Mutating a nanobody against a bacterial dehydratase

The target is a beta-hydroxyacyl-ACP dehydratase from a Prevotellaceae bacterium, a member of an enzyme family involved in fatty acid synthesis. The site lies mostly on beta strands, where charged and hydrophobic side chains sit close together. The binder is a 126-residue nanobody.

Target sequence: MQLLNSLFRVVDRRQEGEQTVFDVELCAEHLIYRAHFPGHPITPGVCVMQMVCELAAEIVGHPVHMTGAKNVKFLAPIIPTATPRVTVRMIVEPTRIVAAVEGGEQVMAKLSLCHEA

Starting nanobody: QVQLQESGGGLVAAGGSLRLSCAASGNLSSIYAAGWYRQAPGKERELVASITRSGSTKYADSVKGRFTISRDNAKNTVYLAMASLKPEDTAVYYCAASDDEIAEYFPDLAHFWDYWGQGTQVTVSS

Co-folded model of the target and the binder:
Amino acid sequence: MQLLNSLFRVVDRRQEGEQTVFDVELCAEHLIYRAHFPGHPITPGVCVMQMVCELAAEIVGHPVHMTGAKNVKFLAPIIPTATPRVTVRMIVEPTRIVAAVEGGEQVMAKLSLCHEA
Amino acid sequence: QVQLQESGGGLVAAGGSLRLSCAASGNLSSIYAAGWYRQAPGKERELVASITRSGSTKYADSVKGRFTISRDNAKNTVYLAMASLKPEDTAVYYCAASDDEIAEYFPDLAHFWDYWGQGTQVTVSS
Repeated sequence: MQLLNSLFRVVDRRQEGEQTVFDVELCAEHLIYRAHFPGHPITPGVCVMQMVCELAAEIVGHPVHMTGAKNVKFLAPIIPTATPRVTVRMIVEPTRIVAAVEGGEQVMAKLSLCHEA
Repeated sequence: QVQLQESGGGLVAAGGSLRLSCAASGNLSSIYAAGWYRQAPGKERELVASITRSGSTKYADSVKGRFTISRDNAKNTVYLAMASLKPEDTAVYYCAASDDEIAEYFPDLAHFWDYWGQGTQVTVSS
């Protein structure tokens, strides 16, 4: 299941030192949000992790397959109607993806994922 | 939960030295990264130095060669040795720590640090 250009789209991409920074827009009308949850759309944690992997693939130029999670923290709910844009900061290493999802100055999620490319 | 307490601040003449300490309490084995920030009056809080769990360090350009961050994991304490102090170093110095490795990758971003001390004043007289 691909989420890029379905659940979210990339609005901007920039490089800040070793970090790649994406501004993404969430599709509040996406069917996932009707299921999770009716009347109260919240981005599922598995979708946040998949978004990070899909954005990592944009950086490395090939699919990225998550093999585990070292540390995943969901610090605030990502509600597409309240926070339609989020910033995803990423560093992609050979076996690790380190990412943070921000809504304005609020950290919504912090992720350290294992992968094989 | 980690609680941080700074000590060692005070008044010192230009060219002098101070050593700041940051004692961590609570579940201390979970501290991954530590750092020192400072905030001068009318300025934004800025990273001074950071140290990873493995001992790798970063320094602001303005303090490089003069300040040394270190940590003693057995004592759960982080230090900032400050030498060749200048009036421009006058600020409130804050200890920060994180219980995950993510702050190690983004030490310049204050909102990624999980725990903060109350701050200690350092005043460098000309």

Positions are numbered sequentially along each chain, with no antibody numbering scheme. All structures and binding effects here are computed predictions, not measurements. Each variant is built on the running best and compared with it, beginning with the starting nanobody.

The first variant changes the binder's CDR3 loop, I to V at position 102. The predicted outcome is an improvement. The starting design has no reliably modelled binding position, whereas this one settles with V102 against target K110. Valine is a carbon shorter and may fit more easily, though there are no earlier contacts to compare. It becomes the running best.

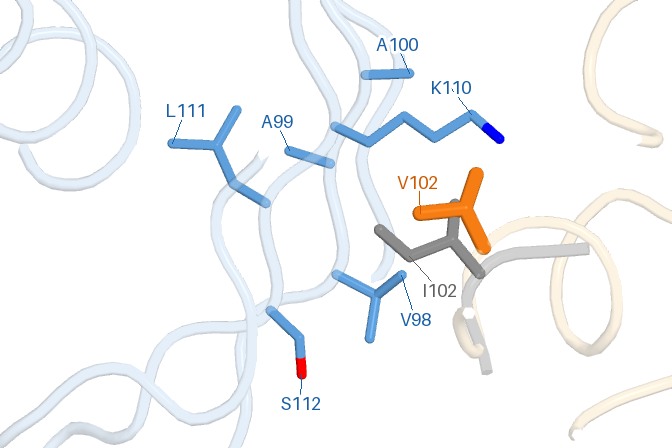
I to V at position 102, with the old side chain gray, the new one orange and target residues, including V98 and K110, blue. Each close-up shows one of several predicted models, with close polar atoms joined by dashes; the discussion ignores those that don't recur across predictions.

Put simply, combining D to T at position 99, D to N at 100, V to T at 102 and Y to F at 105 makes the binder stick far less tightly in the prediction. No convincing complex remains. In the running best, binder D99 forms a salt bridge with target K73, D100 pairs with target K73 and K110, and Y105 hydrogen bonds to target E93. The variant removes both charges and the tyrosine hydroxyl together, so no single mutation can be blamed. It is dropped.

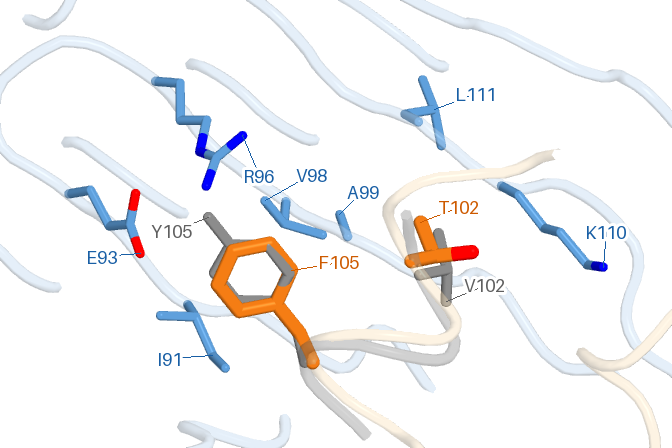
Y to F at position 105 and V to T at 102, with target I91, E93, V98 and K110.

If E to T at position 101, Y to Q at 105, F to N at 106 and H to I at 111 are applied, predicted binding goes down sharply. Again the binder finds no dependable placement. Its E101 had paired with target K70 and R96, its H111 had hydrogen bonded to target E102, and the rings of Y105 and F106 had covered a patch around target I91. Losing charge and hydrophobic cover at once is a plausible cause, and the running best stands.

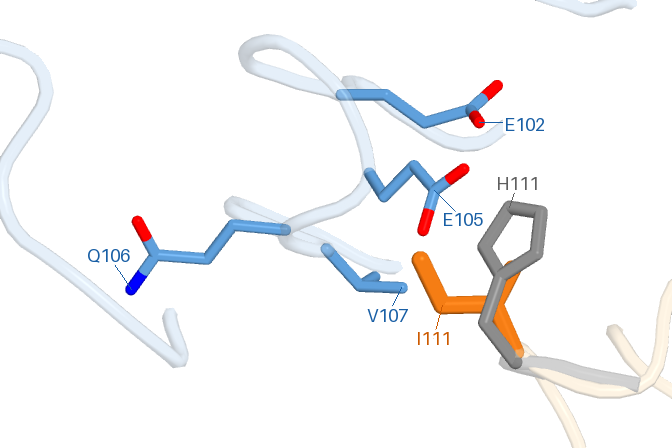
H to I at position 111, laid onto the earlier design's pose, with target E102, E105 and V107.

If you mutate F to M at position 112, predicted binding goes up. Methionine gives up the ring's contacts with target R89 and V107, but keeps those with A100 and E102, along with a backbone hydrogen bond to K110. Binder V102 also reaches target V98. A flexible side chain may let the loop seat more comfortably. This mutation is carried forward.

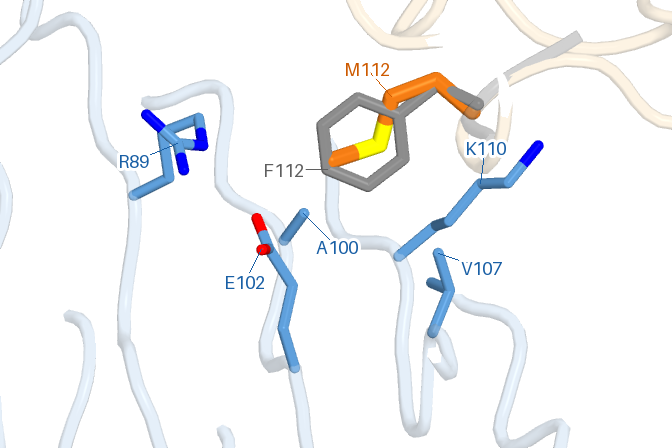
F to M at position 112, with target R89, A100, E102, V107 and K110.

The next mutation is L to I at position 109, and the predicted outcome is essentially no change. Both isomers rest against target R89, which suggests that the branch point matters little here. The running best keeps leucine.

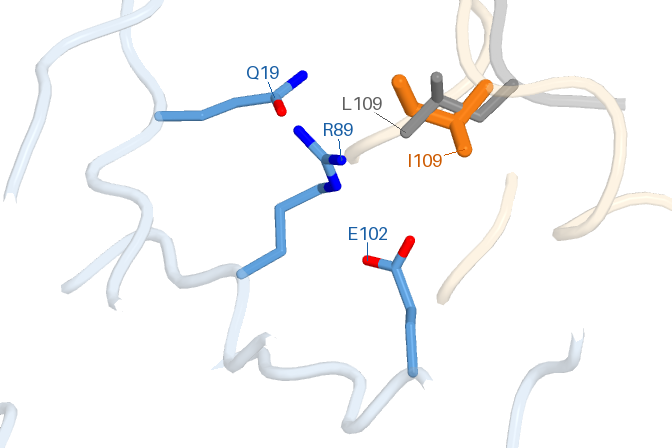
L to I at position 109, with target Q19, R89 and E102.

Together, Y to M at position 32, D to E at 100, Y to N at 105 and H to Y at 111 make the modelled binding much weaker. The complex can no longer be placed with confidence. Binder Y32, in CDR1, had only grazed target K70, but the other three held salt bridges or hydrogen bonds. Keeping a negative charge at 100 is not enough in this combination, which is discarded.

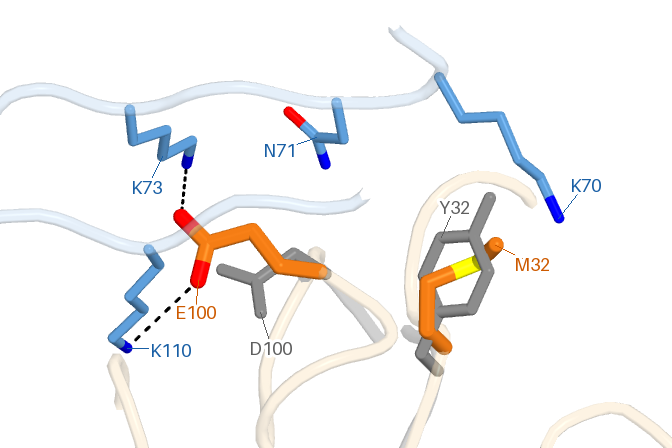
D to E at position 100 and Y to M at 32, with target K70, N71, K73 and K110.

If V to W at position 102 is applied, binding is expected to go down. Tryptophan leaves target V98, spreads across N71, K73, K110 and L111, and hydrogen bonds to the L111 backbone. Meanwhile binder D108 gains a hydrogen bond to target Q19, but D99 loses its salt bridge and D100 no longer packs against the target lysines. The large ring seems to crowd its acidic neighbors, so valine stays.

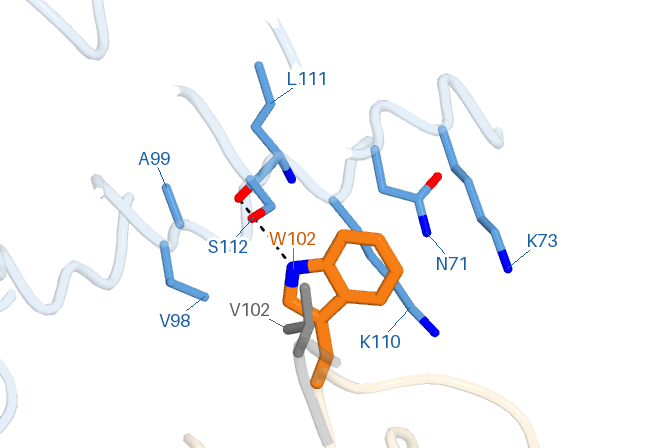
V to W at position 102, with target N71, K73, V98, K110 and L111.

If you mutate Y to R at position 105, predicted binding stays put. Arginine still lies along target I91 and V98, and it replaces the hydrogen bond to E93 with salt bridges to target E18 and E93. Both residues offer a nonpolar stretch ending in a polar tip, which may explain the tie. Tyrosine is retained.

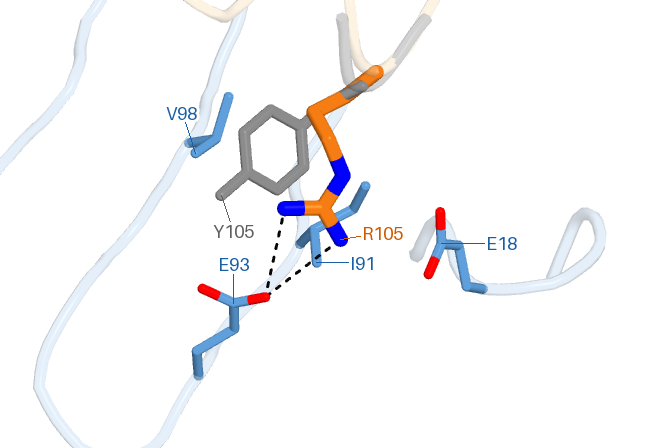
Y to R at position 105, with target E18, I91, E93 and V98.

Another variant makes just D to N at position 100. The predicted outcome is a decline. Asparagine is nearly the same shape but neutral, and it loses the salt bridges to target K73 and K110, touching only N71. This points to the charge itself as valuable, and aspartate stays.

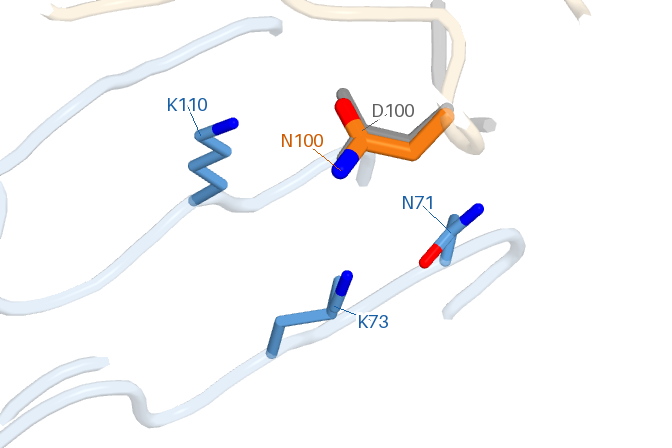
D to N at position 100, with target N71, K73 and K110.

Put simply, A to T at position 103 is predicted to make the binder stick more tightly. Alanine had no lasting contact, while threonine, which brings a hydroxyl, hydrogen bonds to target K110. Binder V102 also gains target L111, although F106 slips off target M90. The new bond is the likeliest reason for the gain, and this becomes the running best.

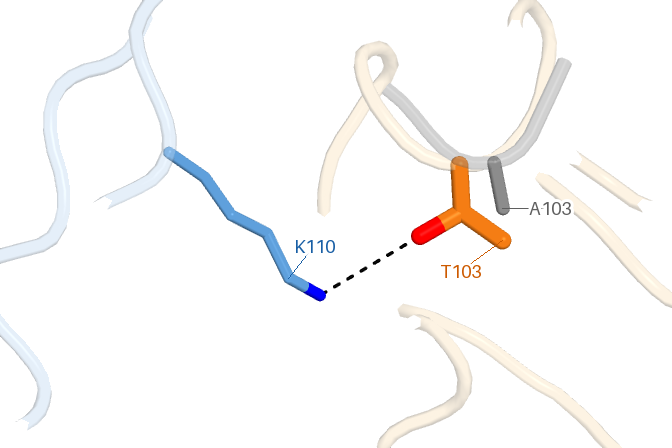
A to T at position 103, with target K110.

If S to L at position 98, D to I at 100, E to V at 101 and L to N at 109 are applied, computed binding falls steeply. No trustworthy arrangement survives. Hydrophobic side chains replace the acids that paired with target K70, K73, R96 and K110, a likely mismatch, though the other two mutations may contribute. The variant is set aside.

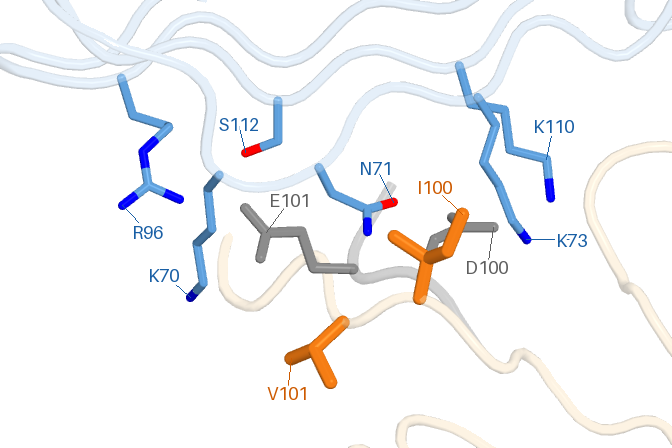
D to I at position 100 and E to V at 101, laid onto the earlier design's pose, with target K70, K73, R96 and K110.

If you mutate H to N at position 111, predicted binding holds about level. Histidine's hydrogen bond to target E102 gives way to one with the backbone of target E105, and contact with V107 remains. One polar link apparently substitutes for the other. The running best is unchanged.

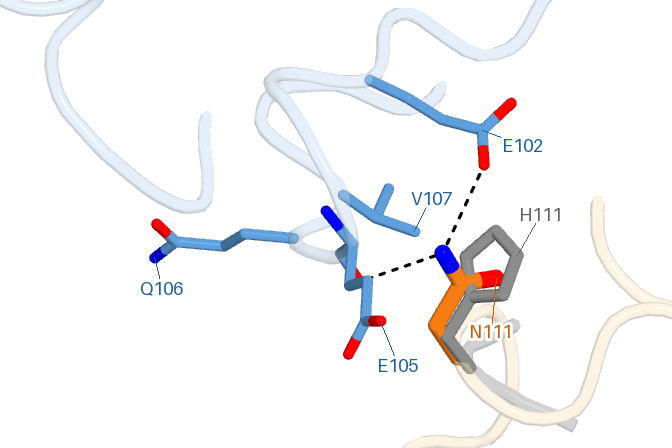
H to N at position 111, with target E102, E105 and V107.

The next variant combines A to I at position 33, E to D at 101, L to I at 109 and H to N at 111. The predicted outcome is an improvement. The shorter D101 loses the salt bridge to target K70, keeps its links to R96 and S112, and adds a hydrogen bond to N71. Binder D100, V102 and F106 pick up target N71, S112 and M90 respectively, suggesting a snugger loop. Neither residue at 33 makes steady contact with the target. The mutations at 109 and 111 were neutral alone, which hints at 101 or 33, but neither is isolated. All four are carried forward.

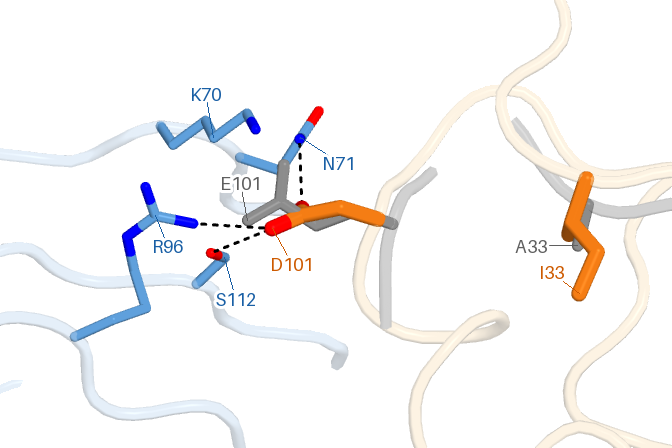
E to D at position 101 and A to I at 33, with target K70, N71, R96 and S112.

In the prediction, P to A at position 107 leaves the binder sticking about as before. Neither residue has a persistent target contact, and the loop appears not to need proline's rigidity. Proline stays.

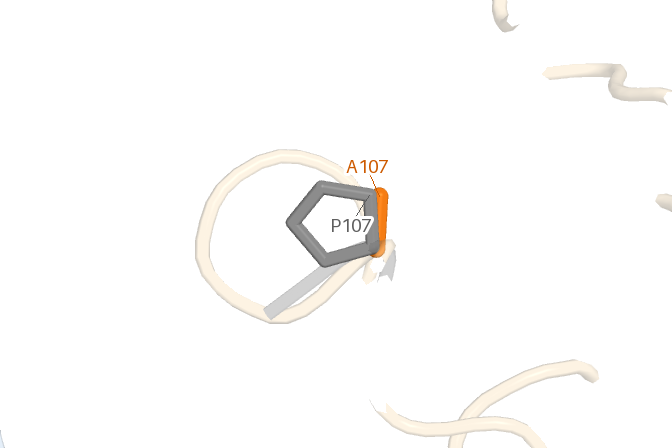
P to A at position 107, with no target residue close enough to be drawn.

If Y to R at position 32 is applied, predicted binding stays flat. Tyrosine rests on target K70, while arginine puts a like charge nearby. The contacts do not explain why this costs so little. The mutation is not kept.

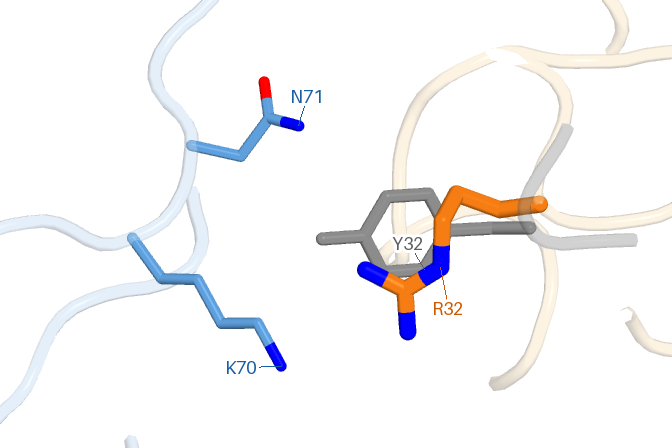
Y to R at position 32, with target K70 and N71.

The best design overall carries I33, D101, V102, T103, I109, N111 and M112. It is predicted to bind far better than the start, with a confidently modelled interface.

Final nanobody: QVQLQESGGGLVAAGGSLRLSCAASGNLSSIYIAGWYRQAPGKERELVASITRSGSTKYADSVKGRFTISRDNAKNTVYLAMASLKPEDTAVYYCAASDDDVTEYFPDIANMWDYWGQGTQVTVSS

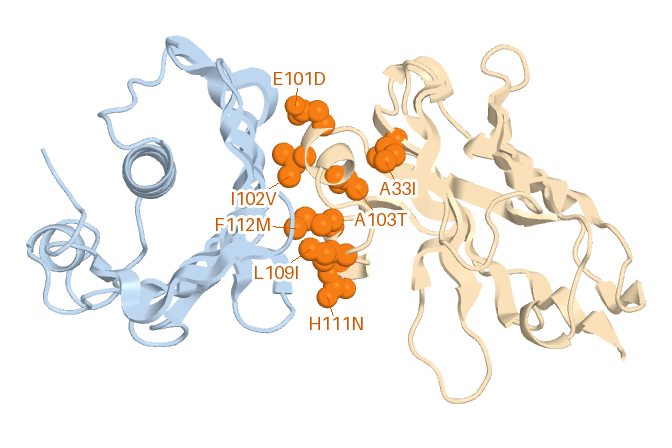
The whole final complex, with the target pale blue, the binder pale orange and side chains that differ from the start as orange spheres.

For this target, the predictions favor an interface carried by CDR3, with acidic side chains facing the basic patch. Binder D99, D100 and D114 pair with target K73, the latter two also with K110, and D101 pairs with R96. Beside them, the predictions favor a compact valine at 102, a threonine at 103 to hydrogen bond with target K110, and methionine over phenylalanine at 112. Binder F106 covers the strand around target I91, while 105 suits a long side chain with a polar tip for target E93, either tyrosine or arginine. Positions 32, 107, 109 and 111 tolerate the single mutations tried. The things to avoid are neutralizing D100, putting a bulky ring at 102, and stripping several charged or aromatic contacts at once.